The binder covered a mixed surface on DUF393 domain-containing protein, where two helices, neighboring strands and the loops between them brought acidic, basic and nonpolar side chains close together. The binder was an antibody Fv, and residues are numbered sequentially along each chain shown.

Target sequence: MNKVYVDQNCSICSSYGEWISKQNNQLVIESHEMLSKQEYELDTLVFKTSSKNYYYSDAVIMSIASLGKFYKLIYILKIFPKKLRDYVYKVLSKNRYLFN

Starting design, VH then VL: VH: EVQLQESGPSLVKPSQTLSLTCSVTGDSISSGFWSWIRKFPGNKLEYMGYITYNGEANYHPSLKSRISITRDTSKNQHYLQLSSVTTEDTATYYCANLELDYWGEGTLVTVSA VL: DIVLTQSPATLSVTPGDSVSLSCRASQSTGKYVHWYQQKSHESPRLLIKYDTKLESGIPSRFSGSGSGTDFTLSINSVETEDFGMYFCQQYYDGSITFGGGTKLEIK

Here is the predicted structure of the unmutated complex.
């Protein structure tokens, strides 16, 4: 069972959780409070599957790709190096509370 | 500011269903996780369960056969139902968010013949 | 499932004493512990989050420490408004677990 862990106090994060649960009602949305200390301190979206856990930009890409069909086009973002994608992710994430 | 308020009957007869309402103001329940907790005489806290964004509920294993947590997002309320109550279900019932930093005032429910 | 064992069950002290309240998990979960105070006729109040972080509005005489399976809430120089119940809590396996509580009472 795939799980997306979100910060419910972040408006953008809550909106993402709401959106993705509408796309797949078998995707479980969990609070980031359920993460280990190590994962919680990363301060990132976390996507967990039975085989692998994903963080930062990979969590976004893989959770969207898990919806299947045309959503798998999100894999094109993997053309960019992980360091670049995660840098962009972290810059956006640092400002996420401005939209609360 | 998020505020929570419990409401429902204060007296329930054994074998009946206890039904409580939590009214939430200051935030939408459709974007959060919402919990029920109870405190027994003798000052023991028991976490009962919570409801997620997509309406799924997670329950304490000892209550799983008799508990139901549901919601009505249009009223911004979530609900607790506990069936087949006994005098051992006498407690003060609280609603809270999953982070447990916002609590309702609590409502005492007595189960008595 | 985890069990959070709080000790002592009751702690009788005189105002001005410094005390430590213990919370022990039955196994290491890799999760933070959180601490709550509940006074008579009130709802529980969050005191300390994430093992050591003092919540806004909570007096600095409260502090938290510990790791692994052993966690401690300390109160430096207990005041009369501090008497009541204290609970530890952890998230585990999609659920929430409370400790059995420690009653802090006047000697």
């Amino acid at each position: 069972m795939n799980k997306v862990y979100v910060d419910q106090n972040c408006s953008i994060c809550s909106s993402y959780g709401e959106w993705i649960s509408k796309q797949n009602n078998q995707l479980v949305i969990e609070s980031h409070e359920m993460l280990s200390k190590q994962e919680y301190e990363l301060d990132t979206l976390v996507f967990k599957t039975s085989s692998k856990n994903y963080y930062y930009s990979d969590a976004v890409i893989m959770s969207i790709a898990s919806l299947g069909k045309f959503y798998k086009l999100i894999y094109i973002l993997k053309i960019f190096p992980k360091k670049l994608r995660d840098y962009v992710y972290k810059v956006l994430s640092k400002n996420r509370y401005l939209f609360n | 500011e998020v505020q929570l308020q419990e409401s429902g009957p204060s007296l329930v007869k054994p074998s009946q269903t206890l039904s409580l309402t939590c009214s939430v103001t200051g935030d939408s329940i459709s974007s959060g996780f919402w919990s029920w907790i109870r405190k027994f005489p003798g000052n023991k806290l028991e976490y009962m369960g919570y409801i997620t964004y997509n309406g799924e509920a997670n329950y304490h294993p000892s209550l799983k056969s008799r508990i139901s947590i549901t919601r009505d997002t249009s009223k911004n309320q979530h609900y607790l139902q506990l069936s087949s109550v006994t005098t051992e279900d006498t407690a003060t019932y609280y609603c809270a968010n999953l982070e447990l930093d916002y609590w309702g005032e609590g409502t005492l429910v007595t189960v008595s013949a | 499932d985890i069990v959070l064992t709080q000790s002592p069950a009751t702690l009788s002290v005189t105002p001005g004493d410094s005390v430590s309240l213990s919370c022990r998990a039955s196994q290491s979960t890799g999760k933070y512990v959180h601490w709550y105070q509940q006074k008579s006729h009130e709802s529980p109040r969050l005191l300390i989050k994430y093992d050591t972080k003092l919540e806004s509005g909570i007096p600095s005489r409260f502090s938290g420490s510990g790791s692994g399976t052993d966690f401690t809430l300390s109160i430096n120089s207990v005041e009369t408004e501090d008497f009541g119940m204290y609970f530890c809590q952890q998230y585990y396996d999609g659920s929430i677990t409370f400790g059995g509580g420690t009653k802090l009472e006047i000697k």

In the starting model, VH lay over one target helix, around Ser14, Gly17 and Glu18, and over the strand residues Val6 and Ile29 to Ser31. VL lay mainly over the second helix, from Glu33 and Met34 to Lys37, Tyr40 and Glu41. Every structure and every change in binding described here was computed by a model, not measured in an experiment, and whether any of these designs binds is unknown.

### Mutant 1: VH Glu99Asn

This swap was in CDR-H3. Glu99 touched the target's Gln8 and Glu33 and hydrogen-bonded to Asn9, but its negative charge sat close to two others, Asp7 and Glu33. Predicted affinity was higher, and the mutant became the working design. Asn99 kept the contacts with Gln8 and Glu33, while the bond to Asn9 was no longer seen. Relief of the repulsion between like charges is the likely reason.

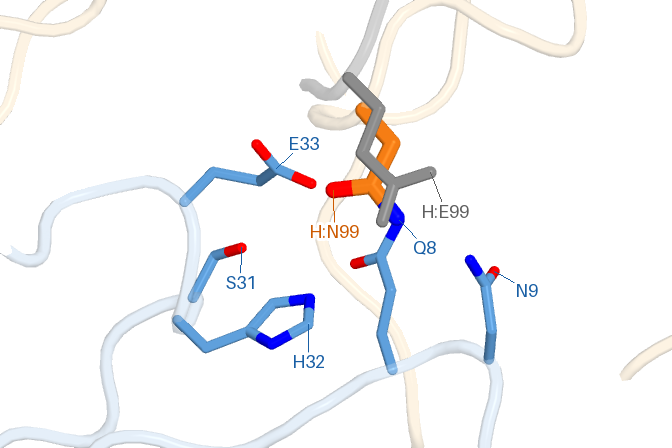
VH Glu99Asn, with the old side chain in gray, the new one in orange and target residues Gln8, Asn9, Ser31, His32 and Glu33 in blue. Only one of the repeated predictions is pictured each time, with dashes for its possible hydrogen bonds; the text counts only contacts that most of the models share.

### Mutant 2: VH Phe33Thr

In CDR-H1, Phe33 lay against the target's Val6, Gln8, Ile29, Glu30 and Ser31, and its backbone hydrogen-bonded to Gln8. With threonine there, predicted affinity was lower, so the working design stayed as it was. Thr33 kept only a hydrogen bond to Gln8. A small, polar side chain probably could not replace the broad nonpolar contact of phenylalanine.

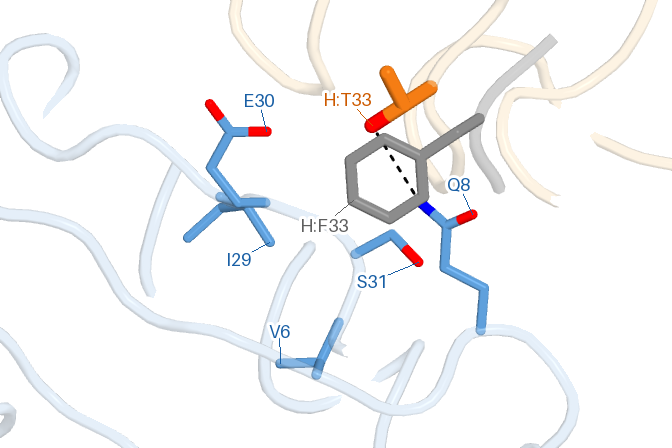
VH Phe33Thr beside target residues Val6, Gln8, Ile29, Glu30 and Ser31.

### Mutant 3: VL Tyr32Gln

Tyr32, in CDR-L1, rested on the target's Lys37, Tyr40 and Glu41 and hydrogen-bonded to Glu41. The swap to glutamine kept a polar group but removed the aromatic ring. Predicted affinity was far lower, and the swap was dropped. The model could not place Gln32 reliably, so its contacts are unknown. Loss of the ring's contact surface may be the cause.

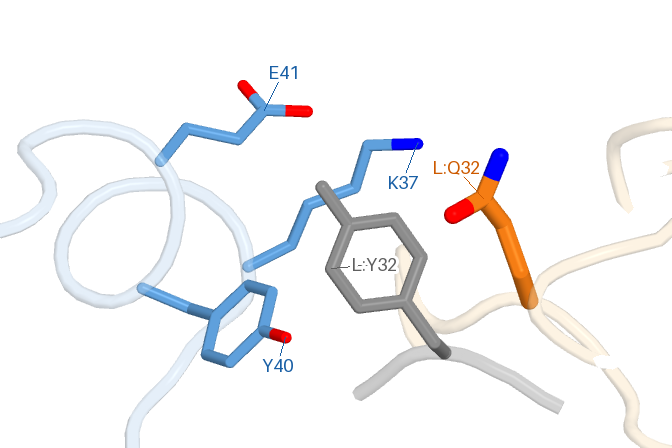
VL Tyr32Gln beside target residues Lys37, Tyr40 and Glu41.

### Mutant 4: VH Gly32Leu + VL Tyr91Gly + VL Gly94Phe

VH Gly32 made only slight contact with the target's Gln8, and VL Gly94 only slight contact with Met34. VL Tyr91, in CDR-L3, lay against Glu33 and Met34. The three swaps together gave a far lower predicted affinity, and the working design was kept. None of the new residues had a dependable position in the model. Tyr91Gly removed an aromatic side chain from the interface, but the mutant cannot show which swap did the harm.

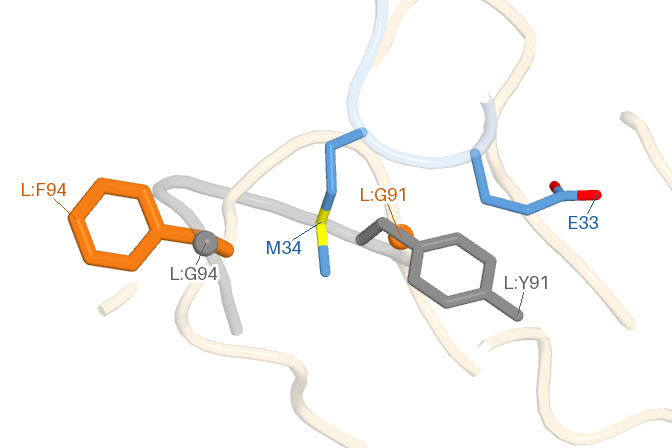
VL Tyr91Gly and Gly94Phe, laid onto the earlier design's pose, beside target residues Glu33 and Met34.

### Mutant 5: VH Asn99Tyr + VL Tyr50Ala + VL Tyr91Arg

VH Asn99 touched the target's Gln8 and Glu33. VL Tyr50, in CDR-L2, contacted Glu33 and Tyr40 and hydrogen-bonded to both, and VL Tyr91 covered Glu33 and Met34. Far lower predicted affinity followed, and none of the three swaps was kept. Their new contacts could not be modelled with confidence. Two VL tyrosines were lost at once, a plausible cause, though the effects cannot be separated.

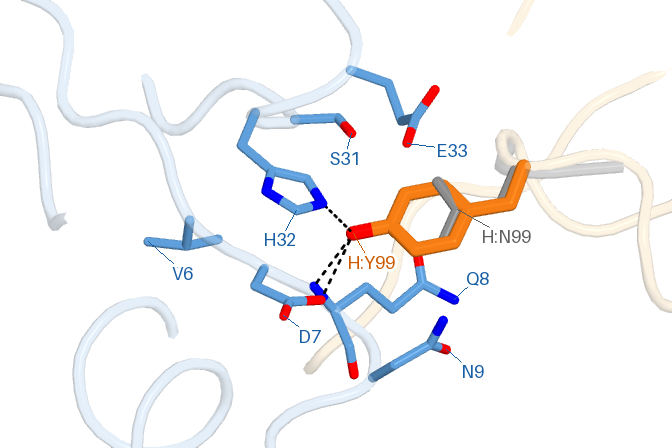
VH Asn99Tyr beside target residues Val6, Asp7, Gln8, Asn9, Ser31, His32 and Glu33.

### Mutant 6: VL Gly94Ser

Here Gly94 was changed alone. It made little contact beyond a light touch on the target's Met34. Even so, predicted affinity was far lower with serine, and glycine stayed in the working design. Ser94 had no trustworthy placement, so the contacts do not explain the result. Possibly this spot had little room for any side chain.

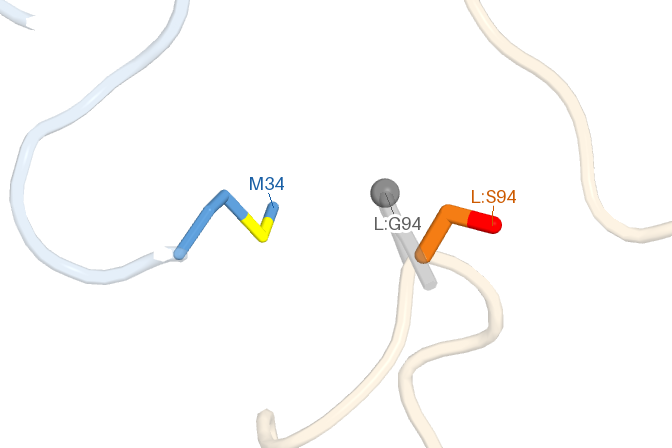
VL Gly94Ser, laid onto the earlier design's pose, beside target residue Met34.

### Mutant 7: VH Ser30Asn

Ser30, in CDR-H1, hydrogen-bonded to the target's Glu18. Replacing it with asparagine left predicted affinity about the same, and the working design did not change. Asn30 touched Glu18 without the hydrogen bond. Elsewhere, VH Asn54 gained contact with Ser21, and VH Asn99 gained a hydrogen bond to Gln8. These gains may have balanced the lost bond.

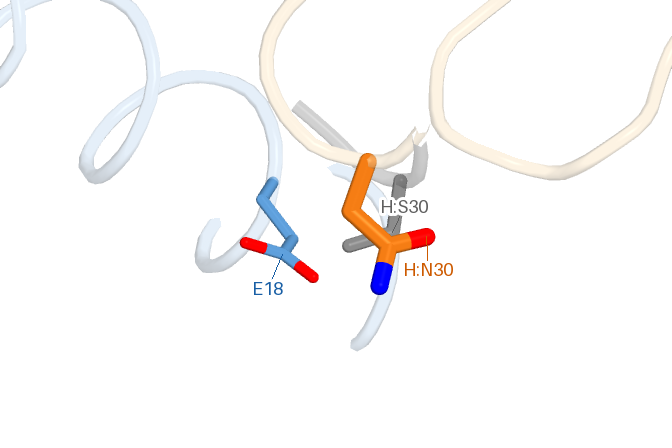
VH Ser30Asn beside target residue Glu18.

### Mutant 8: VH Phe33His + VH Tyr50Arg + VL Lys31Ala

Phe33 made the broad contact described for mutant 2. VH Tyr50, in CDR-H2, hydrogen-bonded to the target's Glu30 and touched Met34. VL Lys31, in CDR-L1, hydrogen-bonded to the backbone of Met34 and lay against Leu35 and Ser36. The combination had lower predicted affinity and was not carried forward. Arg50 formed a salt bridge with Glu30, but His33 kept only a hydrogen bond to Gln8, and Ala31 made just slight contact with Lys37. The new salt bridge evidently did not make up for the losses, which cannot be assigned to one swap.

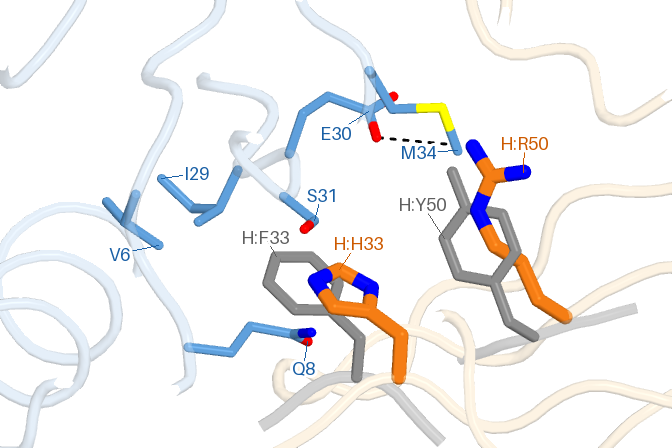
VH Phe33His and Tyr50Arg beside target residues Val6, Gln8, Ile29, Glu30, Ser31 and Met34.

### Mutant 9: VH Tyr53Asp

Tyr53, in CDR-H2, lay across the target's Val6, Ser14, Gly17, Glu18 and Ile29, with a hydrogen bond to Ser14. The swap put a short, negatively charged side chain there. Predicted affinity was far lower, and Tyr53 was retained. Asp53 could not be positioned with confidence. It lacked the aromatic surface, and its charge probably suited neither nonpolar Val6 and Ile29 nor acidic Glu18.

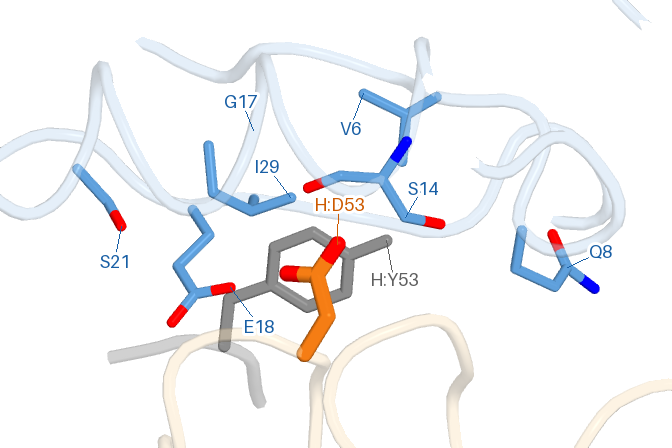
VH Tyr53Asp beside target residues Val6, Gln8, Ser14, Gly17, Glu18, Ser21 and Ile29.

### Mutant 10: VH Phe33Val + VL Tyr50Ile + VL Asp51Gly

VH Phe33 covered the strand residues and Gln8, VL Tyr50 bonded to and contacted Glu33 and Tyr40, and VL Asp51 formed a salt bridge with the target's Lys37. For the three swaps together, predicted affinity was far lower, leaving the working design in place. The model gave no reliable position for any of the new residues. Glycine could not supply the charge that had paired with Lys37, but the share of each swap is unknown.

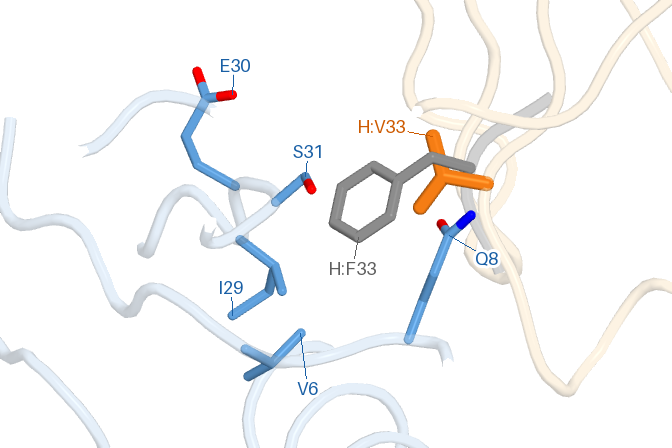
VH Phe33Val, laid onto the earlier design's pose, beside target residues Val6, Gln8, Ile29, Glu30 and Ser31.

### Mutant 11: VL Lys31Asn

Lys31 hydrogen-bonded to the backbone of the target's Met34 and lay against Leu35 and Ser36. Asparagine in its place gave higher predicted affinity, and Lys31Asn joined VH Glu99Asn in the working design. The contacts do not account for this: Asn31 only grazed Met34, Leu35, Ser36 and Lys37, and VH Asn99 lost its contact with Gln8. Removing a positive charge near the target's Lys37 is one possible reason.

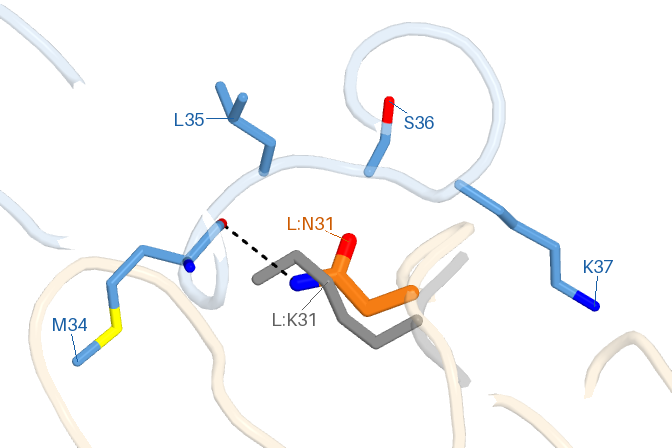
VL Lys31Asn beside target residues Met34, Leu35, Ser36 and Lys37.

### Mutant 12: VL Tyr91His

Tyr91, lying against the target's Glu33 and Met34, was changed by itself. Predicted affinity was far lower, and tyrosine was kept. His91 had no dependable placement. Because histidine is also aromatic, a ring alone was apparently not enough; tyrosine's larger size may matter.

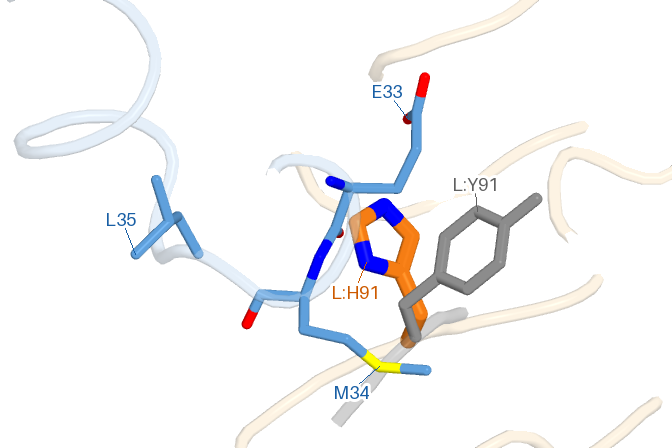
VL Tyr91His, laid onto the earlier design's pose, beside target residues Glu33, Met34 and Leu35.

### Mutant 13: VH Thr52Tyr + VH Glu56Asn + VL Gly30Thr

VH Thr52 just reached the target's Ile29, VH Glu56 had no steady target contact, and the backbone of VL Gly30 hydrogen-bonded to the backbone of Lys37. Predicted affinity was far higher, and all three swaps entered the working design. Tyr52 now lay against Ile29, Asn56 still had no steady contact, and Thr30 kept the backbone bond. VH Asn54 gained hydrogen bonds to Ser21 and the backbone of Glu18, while VH Tyr50 lost its bond to Glu30. Aromatic contact with nonpolar Ile29 probably helped, but no mutant separated the three swaps.

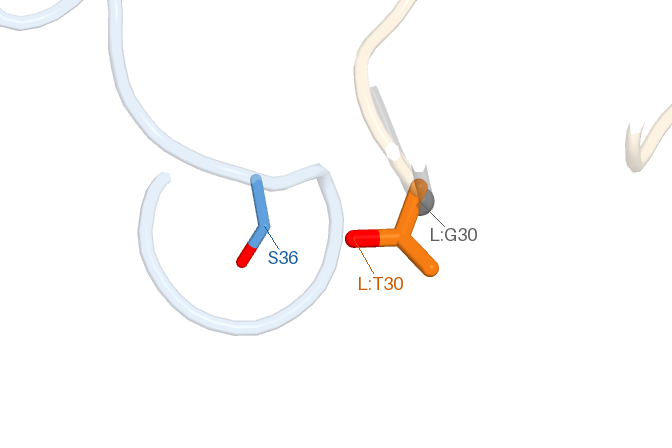
VL Gly30Thr beside target residue Ser36.

### Mutant 14: VL Tyr50Arg

Tyr50 contacted and hydrogen-bonded to the target's Glu33 and Tyr40. With arginine, predicted affinity was about the same, so the working design kept tyrosine. Arg50 held its contact and hydrogen bond with Tyr40 but lost those with Glu33, and VL Lys49 lost its salt bridge with Glu33. The retained contact with Tyr40 may have been enough to hold affinity level.

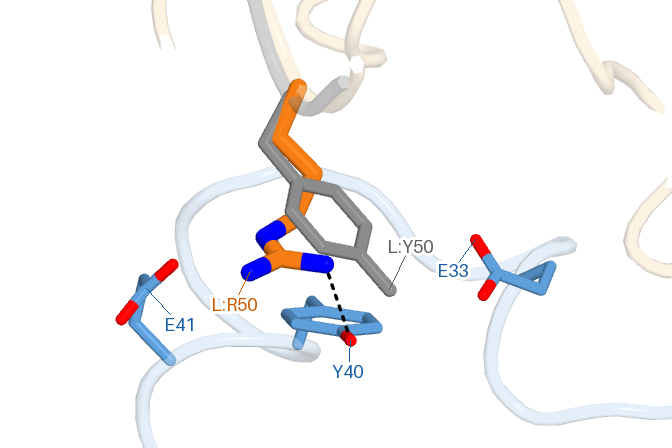
VL Tyr50Arg beside target residues Glu33, Tyr40 and Glu41.

### Mutant 15: VL Gly94Leu

Gly94 lightly touched the target's Glu30 and Met34. The swap to leucine brought lower predicted affinity and was set aside. Yet Leu94 gained contact with Glu30 and a hydrogen bond to it from its own backbone, and VH Leu98 gained contact with Met34. The contacts therefore do not explain the drop; a bulky side chain may carry a cost they do not show.

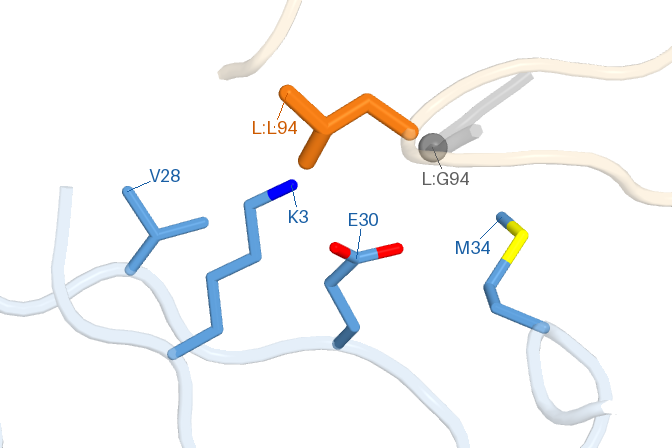
VL Gly94Leu beside target residues Lys3, Val28, Glu30 and Met34.

### Mutant 16: VL Gly94Pro

The same glycine, with its light contacts to Glu30 and Met34, was replaced by proline. Predicted affinity was lower, and the working design stood. Pro94 made slight contact with Lys3, Glu30 and Met34. VH Tyr50 regained a bond to Glu30, and VL Asp93 gained contact and a hydrogen bond with Tyr5, but VL Asn31 lost its bond to the backbone of Met34. That loss may have contributed, though the contacts give no clear answer.

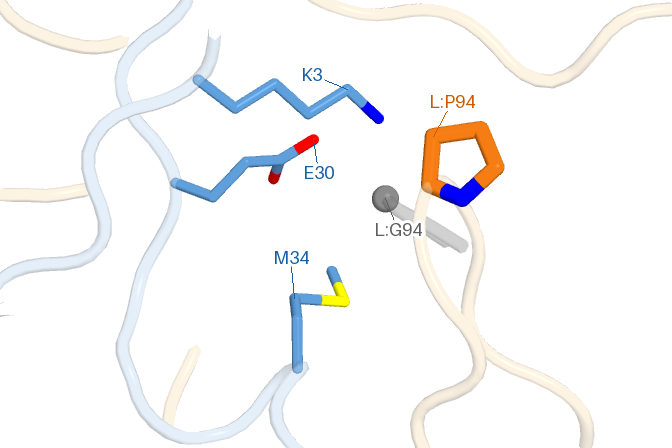
VL Gly94Pro beside target residues Lys3, Glu30 and Met34.

### The best design and what this target wants

The best design carried VH Thr52Tyr, Glu56Asn and Glu99Asn with VL Gly30Thr and Lys31Asn. Its predicted affinity was far higher than that of the starting design.

Final design, VH then VL: VH: EVQLQESGPSLVKPSQTLSLTCSVTGDSISSGFWSWIRKFPGNKLEYMGYIYYNGNANYHPSLKSRISITRDTSKNQHYLQLSSVTTEDTATYYCANLNLDYWGEGTLVTVSA VL: DIVLTQSPATLSVTPGDSVSLSCRASQSTTNYVHWYQQKSHESPRLLIKYDTKLESGIPSRFSGSGSGTDFTLSINSVETEDFGMYFCQQYYDGSITFGGGTKLEIK

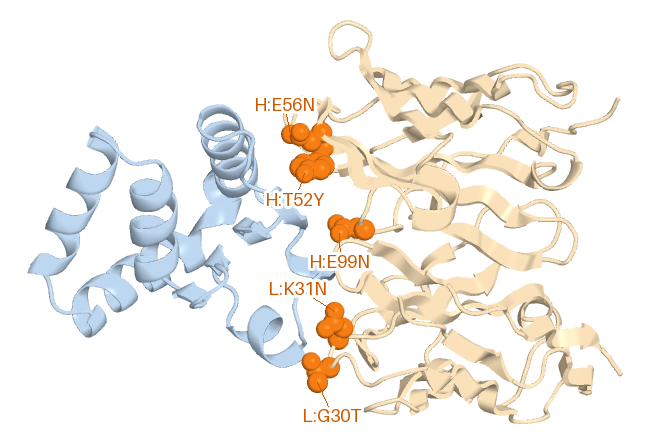
The whole final complex, with the target in pale blue, the binder in pale orange and the side chains that differ from the start as orange spheres.

The predictions favored large aromatic side chains at the core of this interface. VH Phe33 and Tyr53 covered the nonpolar patch around Val6 and Ile29, and VL Tyr32 and Tyr91 covered the second helix. Each lost predicted affinity when changed alone. At VL position 50, tyrosine and arginine scored alike, while alanine and isoleucine were tried only in combinations that did poorly.

Charge mattered by location. Near Asp7 and Glu33, neutral asparagine was favored over glutamate at VH position 99. Near Lys37, asparagine was favored over lysine at VL position 31, and VL Asp51 offered a matching negative charge, though its removal was never tested alone. VH position 30 accepted serine or asparagine equally.

VH Tyr52, VH Asn56 and VL Thr30 were favored as a set, with Tyr52 making the clearest new contact. VL position 94 was best left as glycine: serine, leucine and proline each lowered predicted affinity, and phenylalanine appeared only in a poor combination. The predictions thus advise against trimming the aromatic core, placing acidic side chains beside the target's acidic residues, or adding a side chain at VL position 94.